# Swap by swap: a nanobody against a PqqD family protein

The target is a PqqD family protein from Bacteroidota: MDLDRIYRLKQEVVMHAFGDQVYVIPVRNNLADMTHILGLNMTAARIWKELSIGNTPDQVIRDLAADYEAPSVEIRHEMVRFLNEIKDFFEDDTQSGGIHN

The starting nanobody, numbered sequentially rather than by an antibody scheme: EVQLVESGGGLVQAGGFLRLSCELRGSTSNSNIVAWFRQAPGKEREFVAGMIGSPLYAEFVKGRFTISRDNAKSTVYLQMSSLKPEDTAIYFCARDTPTYGRGITIYDLYWGRGTQVTVSS

Co-folded model of the target and the binder:
């Protein structure tokens, strides 16, 4: 997982807030696809939003380290883990054919 | 072993009503996500209705179907009204199997075998 790349959504999603989570629901052909749904806590939802608007994981790690006054090494480890869990929703922005649904 | 058992399908005339049931067997776990999908011949399985705290409906459903659940019976319902021939499909129940992570939960869905709904004109 390259942390200095821009990642883009493979497909549209609907964000549904309920309780203390934000649920990410894939949309396919203008229909909700409830096959794989993510429940994100508020910090994870922030990370998702930052990535979706074009920030790299490295940029988000720096922002989180500053905001939480936490070691960047620990945040980097958690970011790598998070990216591996959401990789089916994103792809890197390095190829003309890598962004499509 | 977990099983999802759909029932309540059948043949009904256009404008009619059906109530589909989905019973979870072999599990003591509560589900955060319950859903109904349908598949007509030659088409992909499509979302109909779901419940994540509150109900969610596909746009084509608007006002005709109602999803509900009875936790005491471990059962999810789909109340269908104003049925149209276009609603003819196999209806599948789905319930979540969460994998809990730090800050993220992955909800995979288990599927039932389906129940046939046929709406005649």
């Amino acid at each position: 997982m390259d942390l200095d790349r821009i990642y883009r959504l493979k497909q549209e999603v609907v964000m549904h807030a309920f309780g203390d989570q934000v649920y990410v629901i894939p949309v396919r052909n203008n229909l909700a696809d409830m096959t794989h749904i993510l429940g994100l806590n508020m910090t994870a939802a922030r990370i998702w939003k930052e990535l979706s608007i074009g920030n790299t994981p490295d940029q988000v790690i720096r922002d989180l380290a500053a905001d939480y006054e936490a070691p960047s090494v620990e945040i980097r480890h958690e970011m790598v883990r998070f990216l591996n869990e959401i990789k089916d929703f994103f792809e890197d922005d390095t190829q003309s054919g890598g962004i499509h649904n | 072993e977990v099983q999802l058992v759909e029932s309540g399908g059948g043949l009904v005339q256009a404008g009619g009503f059906l109530r589909l049931s989905c019973e979870l067997r072999g599990s003591t776990s509560n589900s955060n996500i319950v859903a109904w999908f349908r598949q007509a011949p030659g088409k992909e399985r499509e979302f109909v209705a779901g419940m994540i705290g509150s109900p969610l409906y596909a746009e084509f459903v608007k006002g005709r179907f109602t999803i509900s659940r009875d936790n005491a019976k471990s059962t999810v319902y789909l109340q269908m009204s104003s049925l149209k021939p276009e609603d003819t499909a196999i209806y599948f129940c789905a319930r979540d199997t969460p994998t809990y992570g730090r800050g993220i939960t992955i909800y995979d869905l288990y599927w039932g075998r389906g129940t046939q709904v046929t709406v005649s004109s």

Every structure and every effect on binding described here comes from computational prediction, not from measurement.

## I33R

Swapping I33 in CDR1 for arginine is expected to hurt badly. The isoleucine rests against the target's Y23 and I37, whereas the variant has no reliable predicted binding mode. A charged group probably cannot shed its water cheaply on this nonpolar patch.

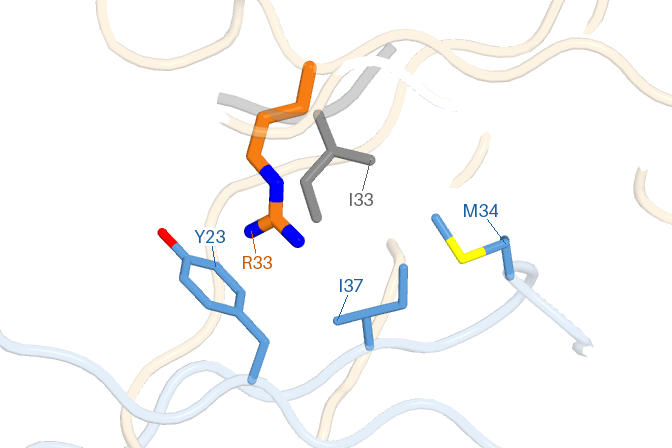
I33R laid onto the earlier pose near target Y23, M34 and I37, with the old side chain gray, the new one orange and target residues blue. Throughout, dashed lines are the polar contacts of just the one model drawn; the text follows the consensus of the predictions, so the two can differ.

## I106R

I106R, in CDR3, is expected to help, and this variant becomes the parent sequence for further swaps. Arginine keeps isoleucine's contact with target L38 and adds a hydrogen bond to the backbone of target E85. Its long aliphatic stem seems to replace the lost hydrocarbon while its tip reaches a polar partner.

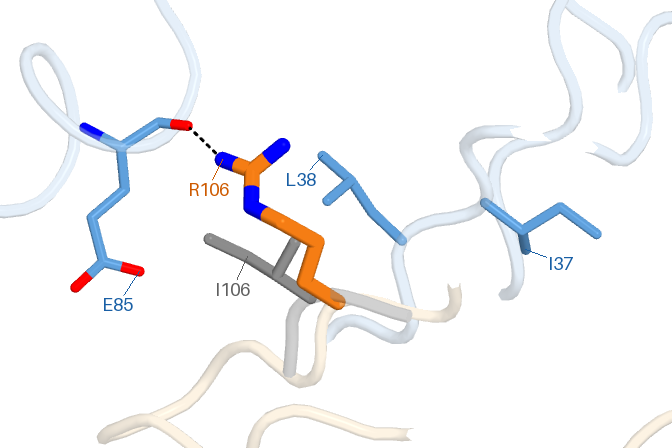
I106R beside target I37, L38 and E85.

## T105E and Y107W

Together, these CDR3 swaps are expected to hurt severely. In the parent sequence, T105 and Y107 form backbone hydrogen bonds with target G39 and I37, much like a paired β-strand. The tyrosine also hydrogen-bonds to target Q21 and nestles against Y23 and I37 through G39. The variant cannot be placed with confidence, and either the new charge or the larger ring could be responsible.

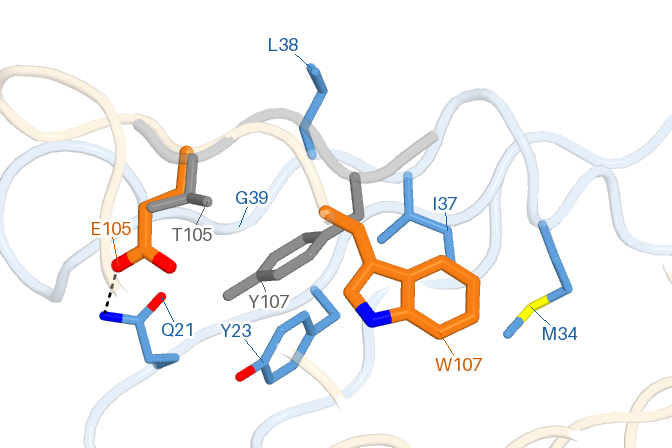
T105E and Y107W with target Q21, Y23, I37, L38 and G39.

## R106L

Leucine in place of R106 is expected to hurt a great deal. It cannot make arginine's hydrogen bond to target E85, and the predicted complex becomes unreliable. That bond is not the whole explanation, since the original isoleucine docks without it, so side-chain shape next to target L38 may matter too.

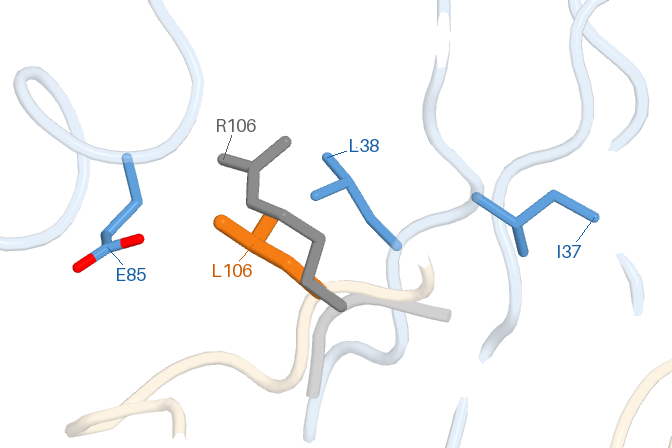
R106L next to target I37, L38 and E85.

## Y107R and L109K

This pair of CDR3 swaps is expected to hurt sharply. It removes the ring lying against target Y23 and I37 and the leucine touching target M34 and T35, and no dependable docking remains. Two positive charges are probably a poor match for this largely nonpolar surface.

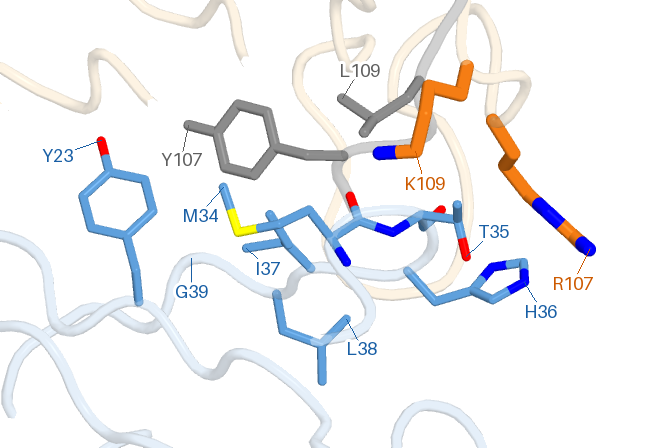
Y107R and L109K overlaid on the earlier pose, near target Y23, M34, T35 and I37.

## G53V, I104N, R106L and D108N

The four swaps are expected to hurt heavily, leaving the nanobody's position uncertain. In the parent sequence, CDR2's G53 grazes target F18, while in CDR3 I104 sits against target L40, F82 and E85, and D108 hydrogen-bonds to target H36. A polar asparagine at 104 looks ill-suited to its neighbours, but R106L is already very damaging alone, so the others' share is unknown.

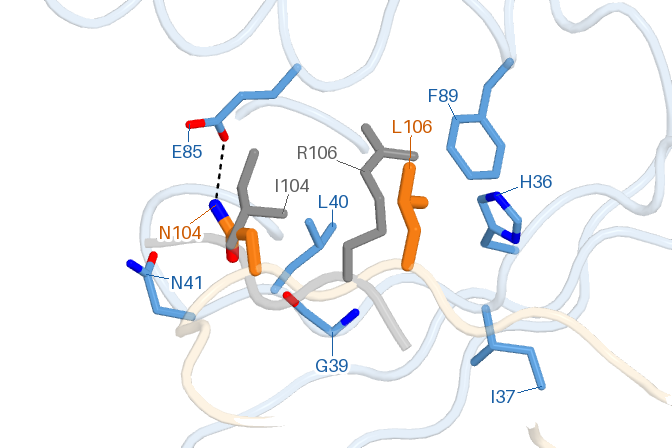
I104N and R106L among target I37, G39, L40, N41 and E85.

## I104V

Trimming I104 to valine is expected to make little difference, so the parent sequence keeps isoleucine. Valine reaches the same target residues, L40, F82 and E85. The site apparently accepts a smaller β-branched hydrophobic side chain.

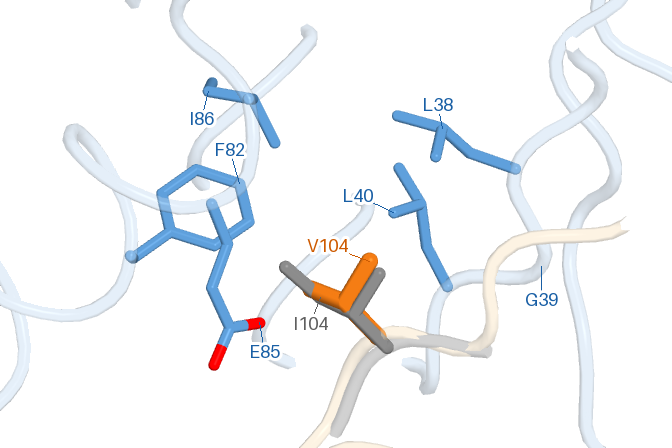
I104V against target L40, F82 and E85.

## A35G

A35G, in CDR1, is expected to be about neutral and is not kept. Alanine only brushes target M34, and glycine makes no lasting contact. Elsewhere, framework E44 gains a salt bridge to target R28 while D108 loses its hydrogen bond to target H36. These changes may cancel, or may simply matter little.

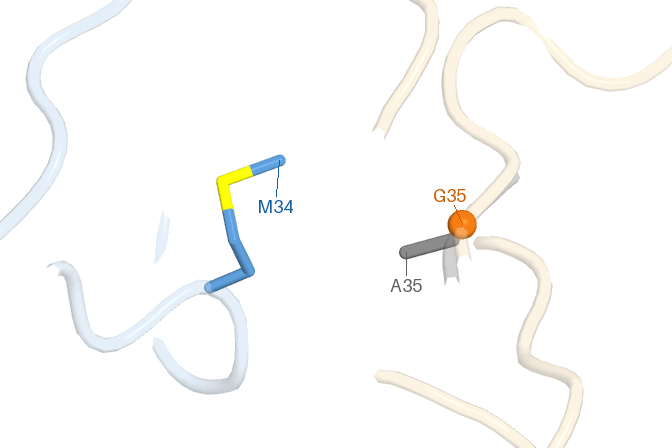
A35G near target M34.

## L109K

On its own, L109K is expected to hurt greatly. Leucine's contact with target M34 and T35 gives way to a complex too uncertain to interpret, plausibly because lysine brings a charge up against the methionine. This swap alone could therefore explain the result for Y107R with L109K.

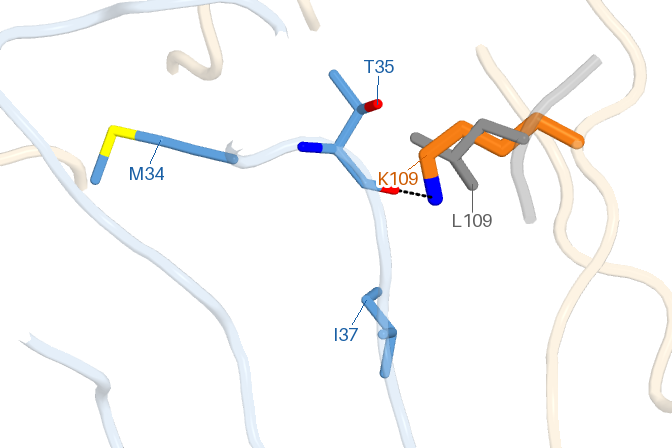
L109K beside target M34, T35 and I37.

## R102L and Y107W

A variant with both swaps is expected to hurt binding badly, and it finds no convincing placement. CDR3's R102 normally forms a salt bridge with target E78 and lies along target R81, with a backbone hydrogen bond there despite their like charges. Leucine cannot keep the salt bridge. Y107W again accompanies a large loss, which casts suspicion on tryptophan's bulk without isolating it.

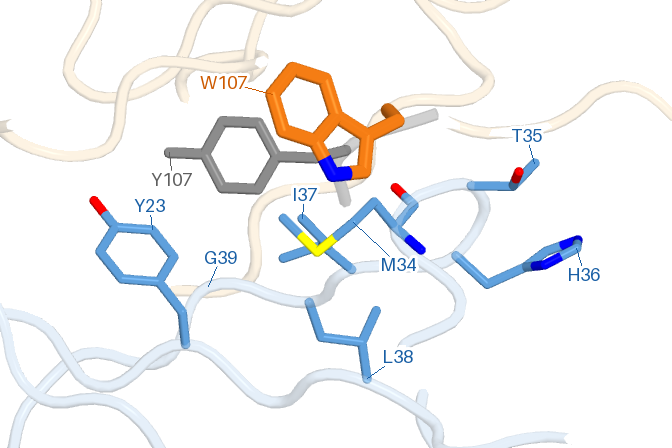
Y107W with target Y23 and the stretch from M34 to G39.

## G103P, T105D, R106T and L109Y

These four CDR3 swaps are expected to hurt severely. In the parent sequence, G103 and T105 pair their backbones with target N41 and G39, R106 bonds to target E85, and L109 meets target M34 and T35. The variant yields no trustworthy contacts. Proline lacks a backbone NH and aspartate is a poor strand former, so disrupted pairing is one possible cause.

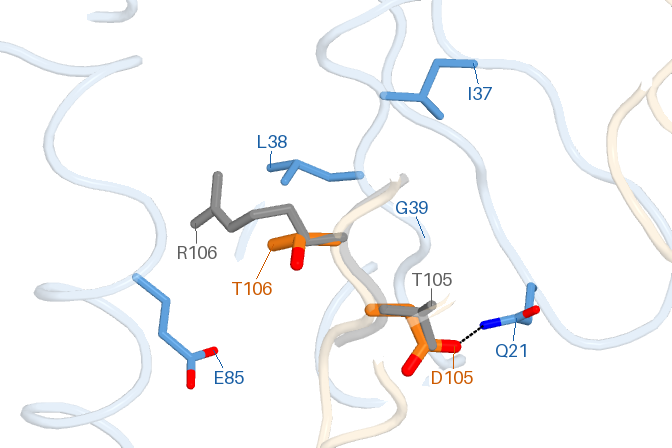
T105D and R106T near target Q21, L38, G39 and E85.

## G53V

G53V alone is expected to hurt. Valine makes fuller contact with target F18 than glycine does, but its neighbour I52 loses both its packing and its backbone hydrogen bond with target H16, picking up target M34 instead. The nanobody's I33 also loses target Y23. The added side chain seems to nudge CDR2 out of place, costing more than it gains.

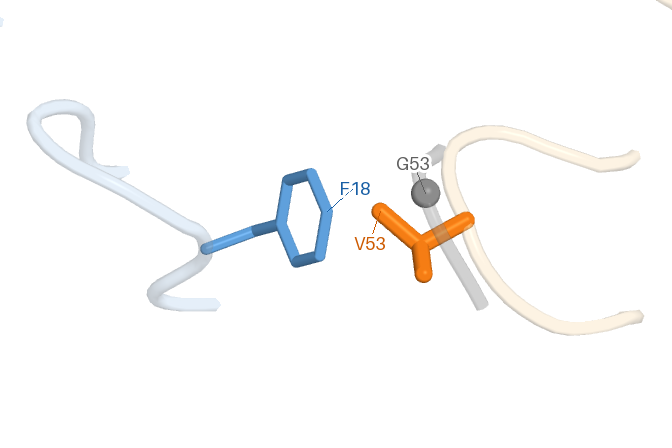
G53V next to target F18.

## G53W, R102Y, G103N and T105M

This combination is expected to hurt a great deal, with no reliable binding geometry left. It puts a bulky ring near target F18, removes the salt bridge to target E78, and changes the residues paired with target N41 and G39. Since even valine is unfavorable at 53, crowding there is plausible, but the causes cannot be separated.

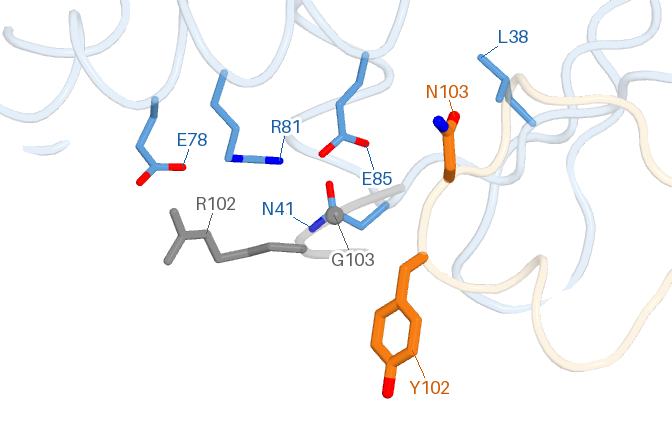
R102Y and G103N superposed on the earlier pose, with target N41, E78, R81 and E85.

## N30S and L109Y

N30S with L109Y is expected to help, and both join the parent sequence. CDR1 position 30 has no stable target contact before or after. Y109 gives up target T35 but stays against M34 and adds a hydrogen bond to its backbone.

Elsewhere, the nanobody's F37, I52 and L56 gain contacts with target T35, F18 and M34, respectively, while L56 leaves target H16 and D108 loses its bond to target H36. Tyrosine, offering both a nonpolar ring and a hydroxyl, is the likelier contributor, though it is not tested alone.

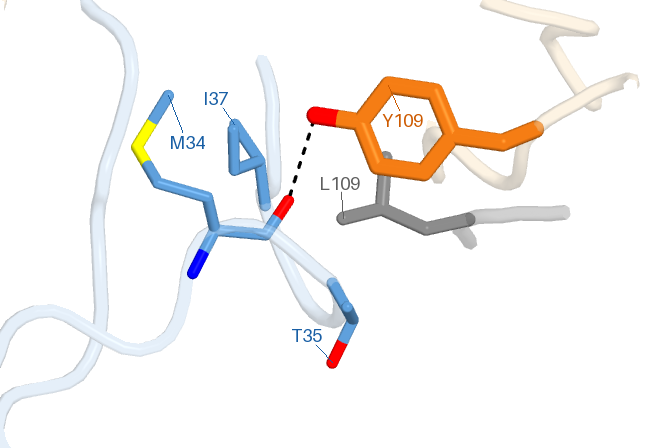
L109Y alongside target M34, T35 and I37.

## N32I, I52M, G53L and T105L

These swaps, spanning all three CDRs, are expected to hurt heavily. In the parent sequence, N32 skims target Q21 and Y23, I52 engages target H16, F18 and Y23, and T105 hydrogen-bonds to target Q21 as well as G39. The variant's docking is unresolved. Losing threonine's hydroxyl, reshaping position 52 or crowding position 53 could each contribute.

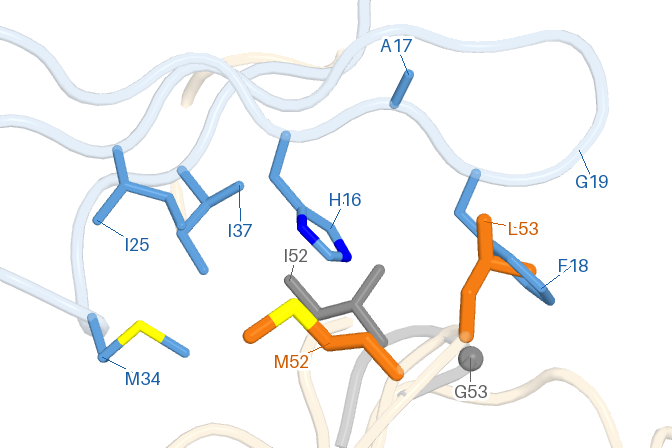
I52M and G53L placed on the earlier pose, near target H16, F18, I25 and M34.

## S29F, G101Y, R102G and I104V

This set is expected to help, and all four swaps are carried forward. In CDR3, Y101 lies against target E85, where glycine had no steady contact. G102 gives up the salt bridge to target E78 but also removes a positive charge beside target R81, which it now only grazes. V104 keeps isoleucine's contacts, and CDR1's F29, like the serine before it, has no lasting partner.

Meanwhile, T105 settles against target G39, and F37 and Y109 lose their packing with target M34. New aromatic contact and reduced repulsion could explain the gain, but no single swap can be credited.

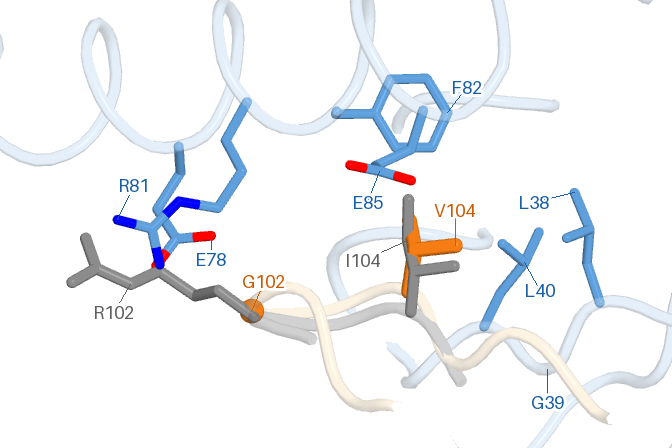
I104V and R102G with target L40, E78, R81, F82 and E85.

## R106I

Returning R106 to isoleucine is expected to hurt, so arginine stays. In this parent sequence it leans on target L38 and holds target E85 through both a salt bridge and a hydrogen bond to the backbone. Isoleucine only brushes target I37 and L38, which supports the idea that arginine's reach and charge matter here.

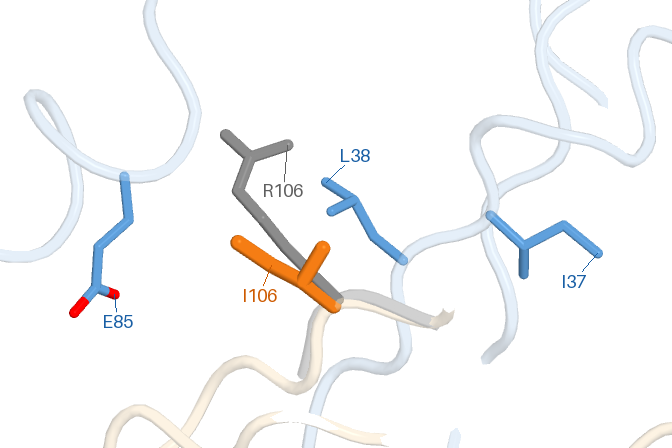
R106I beside target I37, L38 and E85.

## The final design

The best design carries S29F, N30S, G101Y, R102G, I104V, R106 in place of I106, and L109Y. It is predicted to bind far better than the starting nanobody, with a confidently modelled interface.

Its sequence: EVQLVESGGGLVQAGGFLRLSCELRGSTFSSNIVAWFRQAPGKEREFVAGMIGSPLYAEFVKGRFTISRDNAKSTVYLQMSSLKPEDTAIYFCARDTPTYYGGVTRYDYYWGRGTQVTVSS

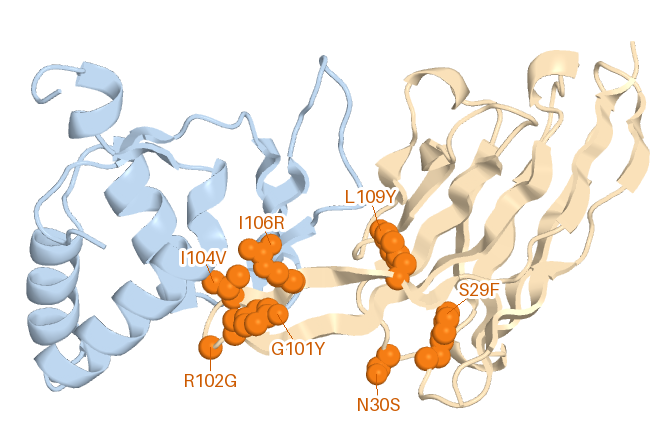
The whole final complex, with the target pale blue, the nanobody pale orange and side chains that differ from the start as orange spheres.

## What this target wants from a binder

The predictions favor a CDR3 that runs along the target's strand, with G103, T105 and Y107 making backbone hydrogen bonds to target N41, G39 and I37. On that scaffold, they favor isoleucine or valine at 104 for target L40 and F82, and arginine at 106 for target L38 and E85. Tyrosine at 107 serves both target Q21 and the patch around Y23. Tyrosines at 101 and 109 and glycine at 102 also fit, though their support comes from combined swaps.

Outside CDR3, the favored contacts are mostly hydrophobic: I33 and I52 around target Y23, and F47 and L56 on target M34. Glycine at 53 appears to let I52 stay against target H16.

The predictions disfavor positive charge at nanobody positions 33 and 109, leucine or isoleucine at 106, and added bulk at 53. Every variant that changes G103, T105 or Y107 also fares much worse, always alongside other swaps, so keeping those three is the cautious choice.